Supplementary note: sequence changes in a 68-residue minibinder against a Vibrio dual OB domain-containing protein

The target was a dual OB domain-containing protein from Vibrio; the chain used may be only one domain of it. Both the structures and the effects described here were computed, the effects from interface scores, and nothing was measured at the bench.

Target sequence: MTQAYVGPYVITDLTRFSKGDNICIAATKPFTNEFVRPLPYLTIKKCKALSLKPGSIVFFDNMAPKPNSFKPHVEDVKAGNLNTNGYCTKEQFHKTLEGSLSKSVRDGFGVDIPQNQKYIPHSTPPESSIVTIKVSPSNFKIVRDDYDKLRAHFTDSDGNKFSFLSITDRRFYDHVVKLFADGKLDEVNNFIGQQDELYLRVGLSRSYTVGERSGYWMQVNGIYTFPNYFEEINAYE

Starting binder sequence: SMSAEDRKLLRALKYQYRNGGMSKDEFLRFLEFFFGIDPESEEAASLLAAVMSSSSDDDDDDSFSFSN

The predicted pose of the binder on its target:
């Protein structure tokens, strides 16, 4: 069923693809863990024209279930034009993230995940593809891999470790890549480590195979610290 | 006072409630969330009454009682 002028939602994920001009967003209905991933994807040009960022308050002209949507990507929806209605305050964005929390990655996806696992196999598909978790800032680190790509390490509240996860948070990634090029990766990690709270949006890729490993790969769609965030990419007003 | 952006958001929320896109409880929670309006206040009650009078069961005037 198509619903007209659907909202409000808060953008909590604004993610990059490795190539091209597409932007994948996900949005959270405040007070809930209801997430939507509107399709078709936006373009970089469209996002700039709308001044869209995490914390944007949005409505869609219409929204309907996506035909043939299967686990884990149950958040996929067909949506009309996106309309912006300003931005969350820091407190509103914080409350939106808090209201959407799962205890841990395994609790949020509803599947067991081995230590340092990067993907979830097809044989045990998760119930959903996006979760919000809260982790200690001291348990999170941006690292350089062997190919000079920036990745995320973290330990969640269940004590599960995740290593070398892709960072798909576009604004965060672009900012940190610039700082890394200037030799300032330690400053990024120090800034994050000095914050009181850290929220992560963790998402699952579409099905992908690397050698013998096939499934849904975990990626960090959003990285949000409190009380302070990087001013250059402030996610809230 | 309410900014132009806040007024646009408030109009969007009223539209959603008026047209059945959110429940009364959701509307009141969004009023509190975005604008700090206490759900049990006279201001919240006036907003509820104004929305239901303007477009719910009656004519399109501000009172929504009846018009010819």
């Amino acid at each position: 069923m198509t619903q007209a002028y659907v909202g409000p939602y808060v953008i909590t994920d604004l993610t990059r693809f490795s190539k091209g001009d597409n932007i994948c967003i996900a949005a959270t209905k405040p007070f809930t863990n209801e997430f939507v991933r509107p399709l078709p994807y936006l373009t970089i040009k469209k996002c700039k024209a709308l001044s869209l960022k995490p914390g944007s308050i949005v409505f869609f002209d219409n929204m309907a279930p996506k035909p043939n949507s299967f686990k884990p990507h149950v958040e996929d929806v067909k949506a009309g034009n996106l309309n912006t209605n300003g931005y969350c305050t820091k407190e509103q964005f914080h409350k939106t993230l808090e209201g959407s929390l799962s205890k841990s990655v395994r609790d949020g996806f509803g599947v067991d995940i081995p230590q340092n696992q990067k993907y979830i196999p097809h044989s045990t598909p998760p119930e959903s593809s996006i979760v919000t978790i809260k982790v200690s800032p001291s348990n999170f680190k941006i690292v350089r891999d062997d190919y000079d790509k920036l990745r995320a390490h973290f330990t969640d509240s269940d004590g599960n470790k995740f290593s070398f996860l892709s960072i798909t948070d576009r604004r965060f990634y672009d900012h940190v890549v610039k700082l890394f090029a200037d030799g300032k990766l330690d400053e990024v990690n120090n800034f994050i480590g000095q914050q009181d709270e850290l929220y992560l949006r963790v998402g699952l890729s579409r099905s992908y195979t690397v050698g013998e490993r096939s499934g849904y790969w975990m990626q960090v769609n959003g990285i949000y610290t409190f009380p302070n965030y990087f001013e250059e990419i402030n996610a809230y007003e | 006072s309410m900014s132009a952006e806040d007024r646009k958001l408030l109009r969007a929320l009223k539209y959603q409630y008026r047209n059945g896109g959110m429940s009364k409880d959701e509307f009141l929670r969004f009023l509190e969330f975005f604008f700090g309006i206490d759900p049990e206040s006279e201001e919240a009650a006036s907003l509820l009454a104004a929305v239901m009078s303007s477009s719910s069961d009656d004519d399109d005037d501000d009172s929504f009682s009846f018009s010819n």

In its predicted pose, the starting design laid two helices against the target. On helix 1, the binder's L9 packed on target I57, F59 and N85, A12 on F59, L13 on P8, and Y15 on Y5. The side chains of K8 and Q16 hydrogen-bonded to the target backbone at T84 and Y5, and Q16 also packed on Y5 and F59. On helix 2, E26 formed a salt bridge with target K29, R29 packed on F31, and F30 packed on P8, P30 and F31. F33 packed on P30, F31, Q92 and K95, and F34 on P8 and I57; the backbones of both hydrogen-bonded to Q92. Each variant below was built on the best design so far, called the incumbent, and compared with it.

The first variant carried K8→E, F33→Y and F34→L. In the incumbent, K8 bonded to the T84 backbone, while F33 and F34 covered the target's P30/F31 and P8/I57 surfaces. The variant was predicted to bind far worse than the incumbent, which was kept. The model gave no reliable placement, so no new contacts can be described. One possible reason is the reversed charge at position 8, but the three changes cannot be separated.

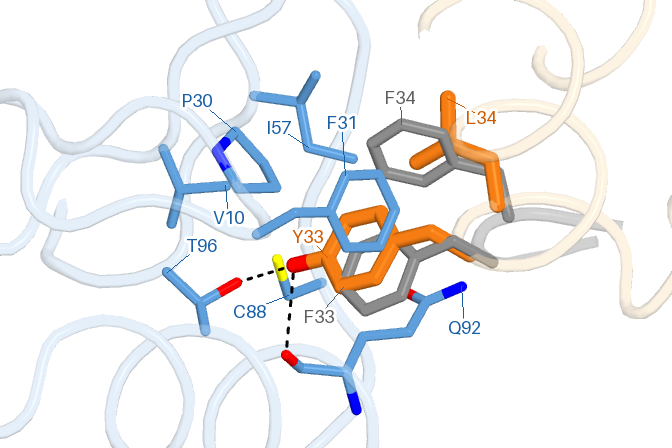
Close-up of binder changes F33→Y and F34→L, with the old side chains in gray, the new ones in orange and target residues V10, P30, F31, I57, C88, Q92 and T96 in blue. The close-ups each come from a single predicted structure, whose polar contacts are dashed; the text counts only contacts that most of the models share.

The second variant combined L9→I, L13→K and R29→Y. The old residues had packed on I57, F59 and N85 (L9), on P8 (L13) and on F31 (R29). The three changes together were, by prediction, a large downgrade to binding, and the incumbent stayed. Again the modelled interface was too uncertain to read. Placing a charged lysine where leucine had met a proline may have contributed.

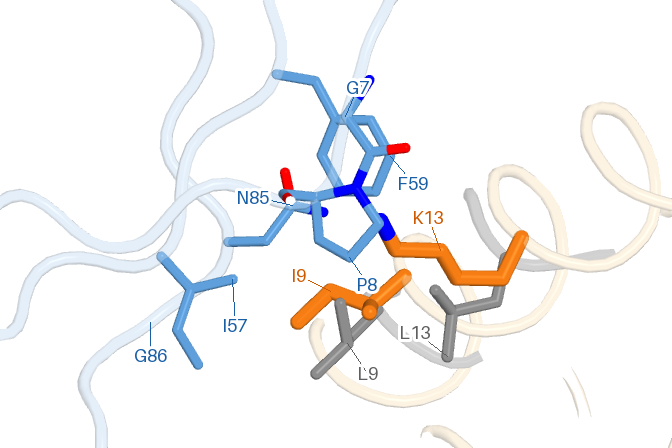
Close-up of binder changes L9→I and L13→K, laid onto the earlier design's pose, with target residues G7, P8, I57, F59, N85 and G86.

Next came A12→H, Q16→V and F34→D. A12 had packed on F59, Q16 had packed on Y5 and F59 while bonding to the Y5 backbone, and F34 had filled the space against P8 and I57. The computed result was a much weaker hit than the incumbent, which was retained. No trustworthy pose emerged. The likeliest problem was F34→D, which put a negative charge against a greasy surface, though this was not tested alone.

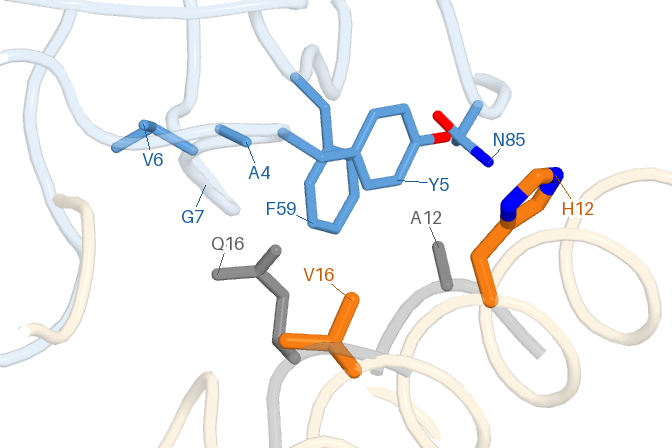
Close-up of binder changes Q16→V and A12→H, laid onto the earlier design's pose, with target residues A4, Y5, V6, G7, F59 and N85.

The fourth variant carried Q16→V, F30→V and D62→A. Q16 made the contacts just described, F30 packed on P8, P30 and F31, and D62 had no steady contact with the target. This variant was predicted to bind better than the incumbent and replaced it. V16 still packed on Y5 and F59 without the hydrogen bond, and V30 kept P8 and F31. The pose shifted: the L9 backbone bonded to N85, L13 reached F59 and F34 reached P30, while K8 lost its bond to T84 and F33 lost F31. The smaller side chains may have let the helices settle differently, but the gain belongs to the set.

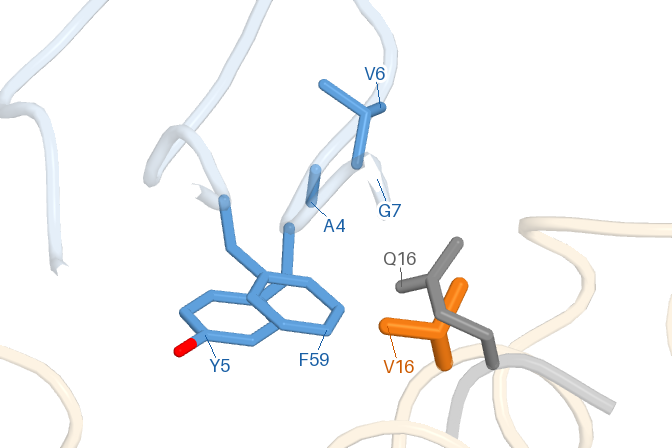
Close-up of binder change Q16→V, with target residues A4, Y5, V6, G7 and F59.

E42→P, S46→K, S55→K and F66→L followed. In the new incumbent, F66 packed on target Y5 and N83; the other three positions had no steady contact. Binding was predicted to hold at about the same level, and the incumbent was kept. L66 no longer touched the target, and the other new residues made no steady contacts either. The F66 contact therefore seemed to contribute little.

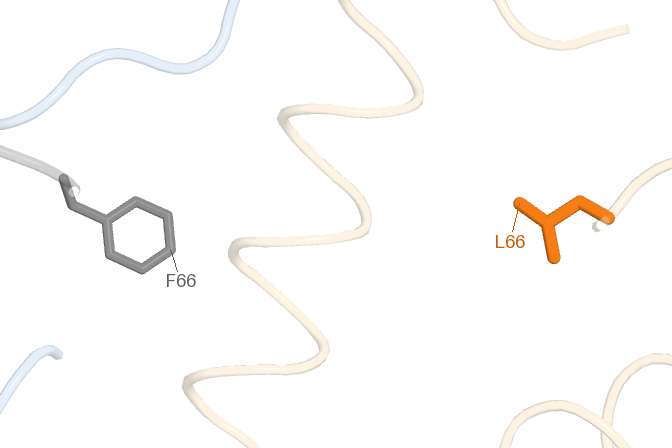
Close-up of binder change F66→L, with the old binder laid onto the new pose and no target residue close enough to be drawn.

The sixth variant brought L9→N, A12→K, F66→Y and S67→N. L9 had packed on I57, F59 and N85 and bonded to N85 through its backbone; A12 had packed on F59, F66 on Y5 and N83, and S67 on nothing steadily. The variant was predicted to bind far worse than the incumbent, which stayed. N9 kept only a hydrogen bond to N85, K12 bonded to and packed on Y5 and N85, and Y66 lost its contacts. The new polar bonds probably did not repay the lost hydrophobic packing on I57 and F59.

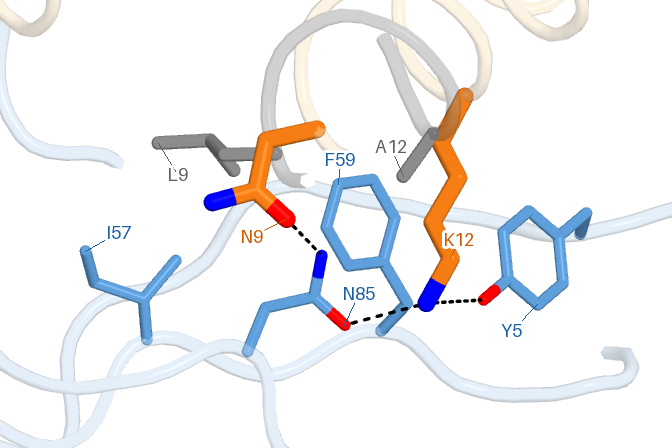
Close-up of binder changes A12→K and L9→N, with target residues Y5, I57, F59 and N85.

Y15→H, M22→I, R29→D and N68→I were then combined. Y15 had packed on Y5 and R29 on F31, while M22 and N68 had made only marginal contacts. Modelled binding worsened, and the incumbent was kept. H15 and D29 still packed on the same target residues, I22 grazed G7, and I68 touched nothing steadily. K8 even gained N85, and F33 gained F31. The contacts do not explain the loss.

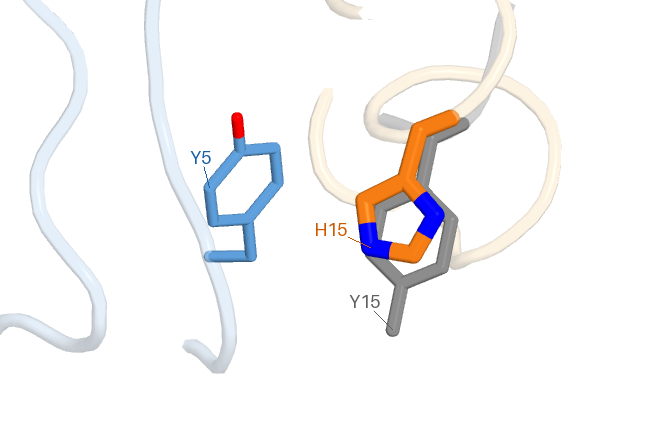
Close-up of binder change Y15→H, with target residue Y5.

The eighth variant carried R29→E, F33→H and F66→D. R29 had packed on F31, F33 on P30, Q92 and K95, and F66 on Y5 and N83. It was predicted to stick to the target much less well than the incumbent, which was retained. E29 kept F31, and H33 kept its neighbors and added F31, but D66 lost its contacts and the L9 backbone lost its bond to N85. Histidine is more polar than phenylalanine, which may have made the contacts at position 33 less favorable.

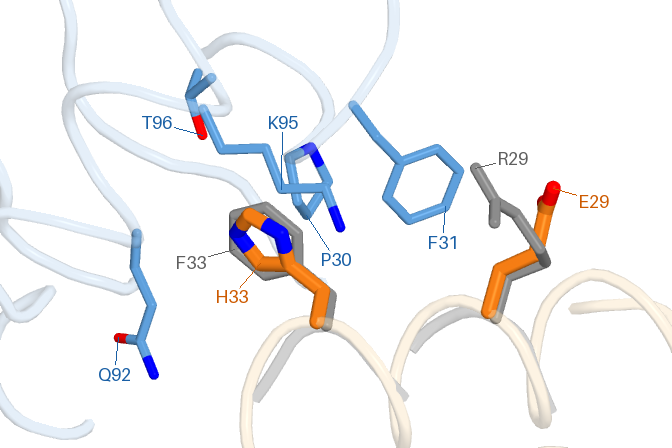
Close-up of binder changes F33→H and R29→E, with target residues P30, F31, Q92, K95 and T96.

Then came A12→S, L13→I, Y15→R and N19→Q, all on helix 1. A12 had packed on F59, L13 on P8 and F59, and Y15 on Y5; N19 had no steady contact. The four changes were, by prediction, an upgrade to binding, and this variant became the incumbent. S12 kept F59 and added a hydrogen bond to N85, I13 and R15 kept their predecessors' contacts, and the Q19 side chain bonded to the Y5 backbone. V16 also reached V6, while F66 let go of Y5. The two added hydrogen bonds may have helped, but no single change can be credited.

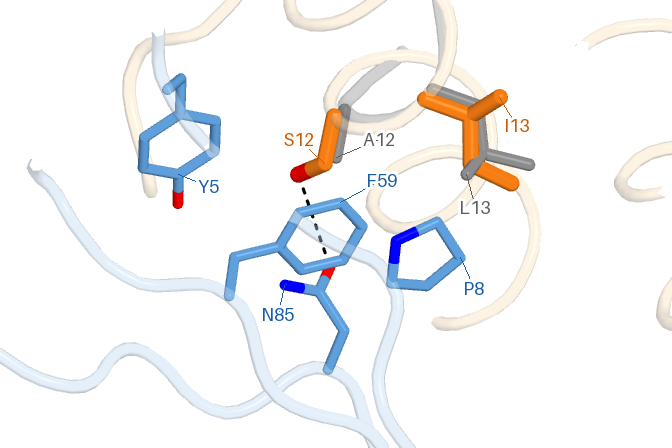
Close-up of binder changes A12→S and L13→I, with target residues Y5, P8, F59 and N85.

The next variant had A4→P, S53→A and F66→L. None of the old residues had a steady contact with the target in this incumbent. The result was a comparable predicted hit, and the incumbent stayed. The replacements made no steady contacts either, consistent with positions that lie outside the working interface.

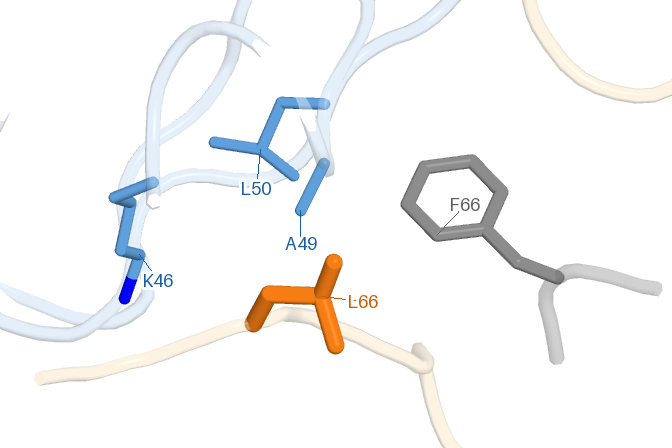
Close-up of binder change F66→L, with the old binder laid onto the new pose and target residues K46, A49 and L50.

R15→S, E26→Q, R29→E and F33→D were tried together. R15 had packed on Y5, E26 had bridged K29, and R29 had packed on F31 while its side chain bonded to that residue's backbone. F33 had packed on P30, Q92 and K95, with its backbone bonded to Q92. The variant was predicted to bind far worse, so the incumbent was kept. Its placement was unreliable. Neutral Q26 could not have kept the charge pairing with K29, one plausible cost among several.

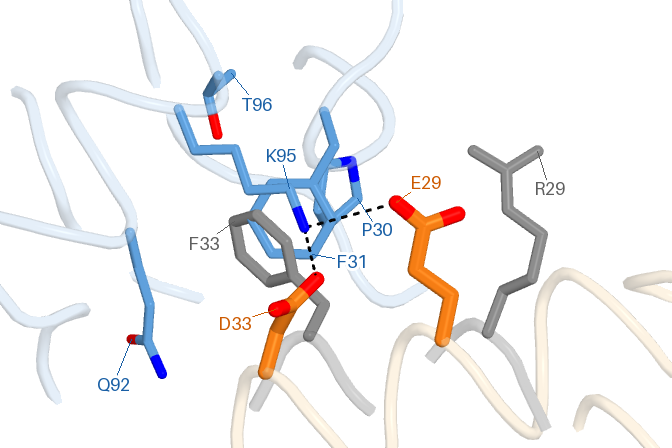
Close-up of binder changes F33→D and R29→E, with target residues P30, F31, Q92, K95 and T96.

The twelfth variant carried E5→L, R15→S, V16→I and F34→N. E5 had packed on G86, R15 on Y5, V16 on Y5, V6 and F59, and F34 on P8, P30 and I57, with its backbone bonded to Q92. Computed binding fell far below that of the incumbent, which stayed. The model offered no dependable pose. Polar N34 was a poor match for the hydrophobic surface F34 had covered, and may have been a main cause.

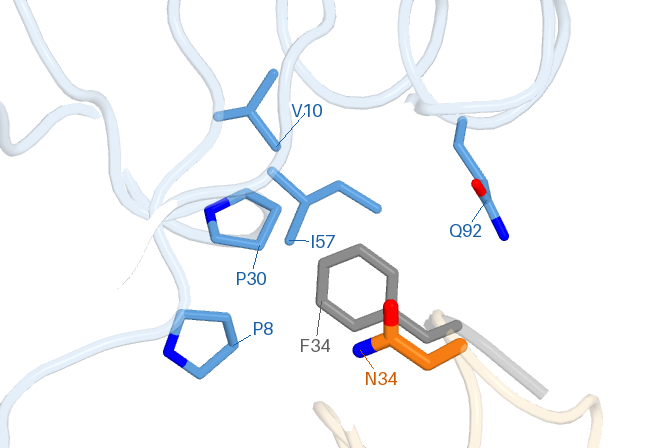
Close-up of binder change F34→N, laid onto the earlier design's pose, with target residues P8, V10, P30, I57 and Q92.

S12→Y, V16→M, Q19→I and F33→G came next. S12 had packed on F59 and bonded to N85, V16 had packed on Y5, V6 and F59, Q19 had bonded to the Y5 backbone, and F33 had packed on P30, Q92 and K95. The variant was predicted to be a far weaker hit, and the incumbent remained. Y12 packed on Y5 and F59 and bonded to the backbone of Y5 and V6, but M16, I19 and G33 made only glancing contacts. The pose moved, and L9 lost N85. Glycine has no side chain to replace the phenylalanine ring, a likely part of the loss.

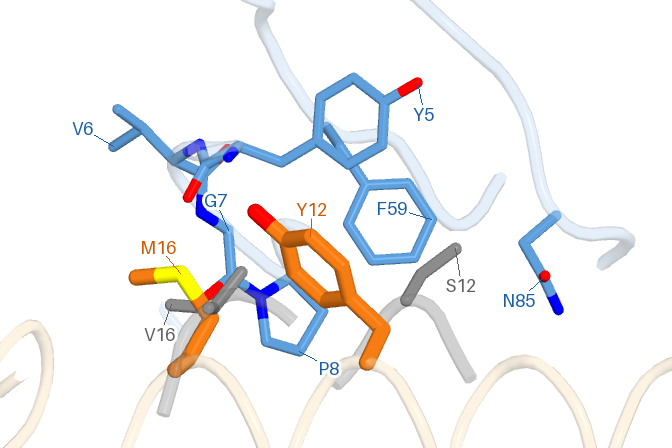
Close-up of binder changes S12→Y and V16→M, with target residues Y5, V6, G7, P8, F59 and N85.

The fourteenth variant combined R15→Y, V16→L and F33→M. The old residues had packed on Y5 (R15), on Y5, V6 and F59 (V16), and on P30, Q92 and K95 (F33). Binding was predicted to be much worse, and the incumbent was kept. Y15 held Y5, L16 exchanged V6 for G7, and M33 kept P30, Q92 and the backbone bond but exchanged K95 for F31; V30 lost F31. Methionine is hydrophobic but not aromatic, which may matter at position 33.

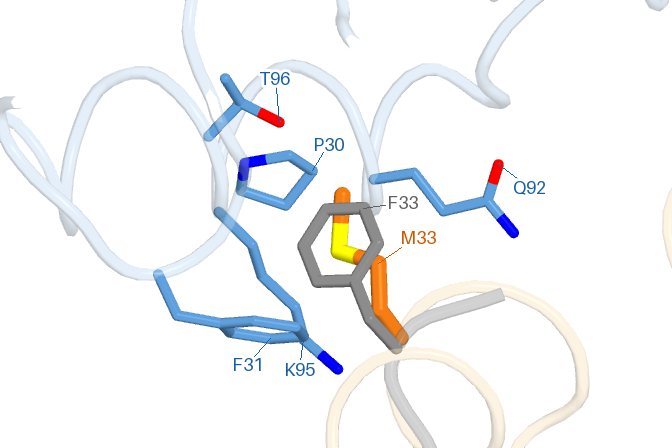
Close-up of binder change F33→M, with target residues P30, F31, Q92, K95 and T96.

The fifteenth variant carried E5→A, I13→S, R15→E and V30→I. E5 had packed on G86, I13 on P8 and F59, R15 on Y5, and V30 on P8 and F31. The variant was predicted to be a weaker hit than the incumbent, which stayed in place. E15 and I30 kept their predecessors' contacts, but A5 only grazed N85 and S13 only brushed P8 and F59. The small, polar serine probably gave up useful hydrophobic packing.

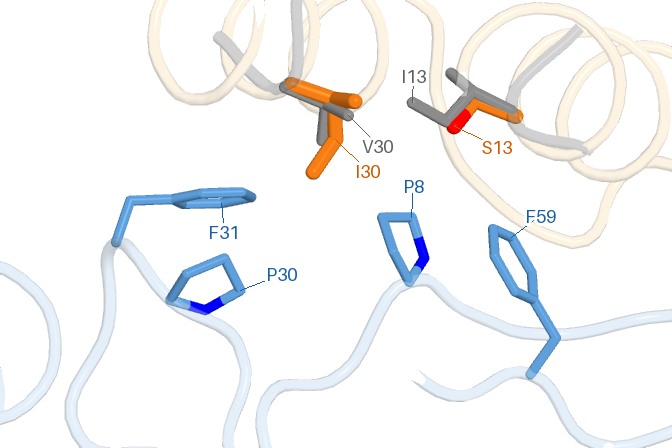
Close-up of binder changes V30→I and I13→S, with target residues P8, P30, F31 and F59.

The overall best was therefore the ninth variant, predicted to bind far better than the starting design. It differed from the start by A12→S, L13→I, Y15→R, Q16→V, N19→Q, F30→V and D62→A.

Final binder sequence: SMSAEDRKLLRSIKRVYRQGGMSKDEFLRVLEFFFGIDPESEEAASLLAAVMSSSSDDDDDASFSFSN

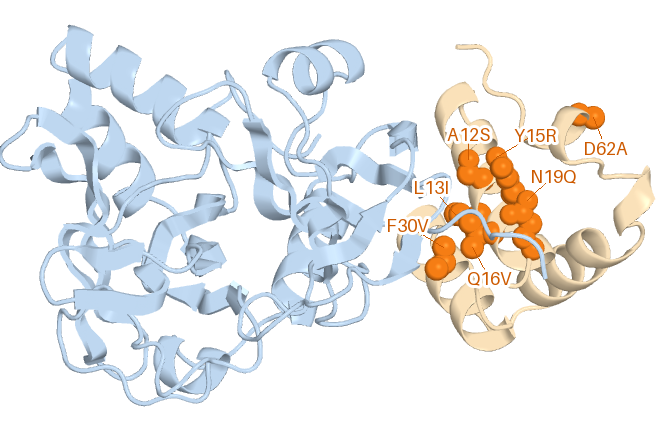
The whole final complex, with the target in pale blue, the binder in pale orange and the side chains that differ from the start as orange spheres.

For this target, the predictions favor a two-helix face that is hydrophobic at its center and polar at selected edges. The binder's F33 and F34 appear to carry much of helix 2. Every replacement tried (Y, H, D, G and M at 33; L, D and N at 34) came in a variant predicted to be far worse, though always with other changes. Large aromatic side chains are the safer choice there, against target P30, Q92 and K95 for F33 and P8, P30 and I57 for F34. On helix 1, positions 9, 13 and 16 suit hydrophobic side chains facing P8, I57, F59 and Y5. Leucine at 9 and isoleucine at 13 are favored over the polar or charged residues tried. Valine at 16 was in both improved designs, while I, M and L appeared only in losing sets. Valine also served at position 30.

Around this core, a small serine at 12 and glutamine at 19 offer hydrogen bonds to N85 and the Y5 backbone, and E26 pairs with K29. Arginine at 29 is worth keeping, since Y, D and E all came in variants predicted to be weaker, but none was tested alone. Position 15 is less clear: arginine arrived with a predicted gain, yet tyrosine served in the earlier designs. Position 66 tolerated leucine twice, so it looks like a poor place to seek affinity. Above all, the predictions advise against putting charged or polar groups, or glycine, where the binder's hydrophobic side chains cover the target.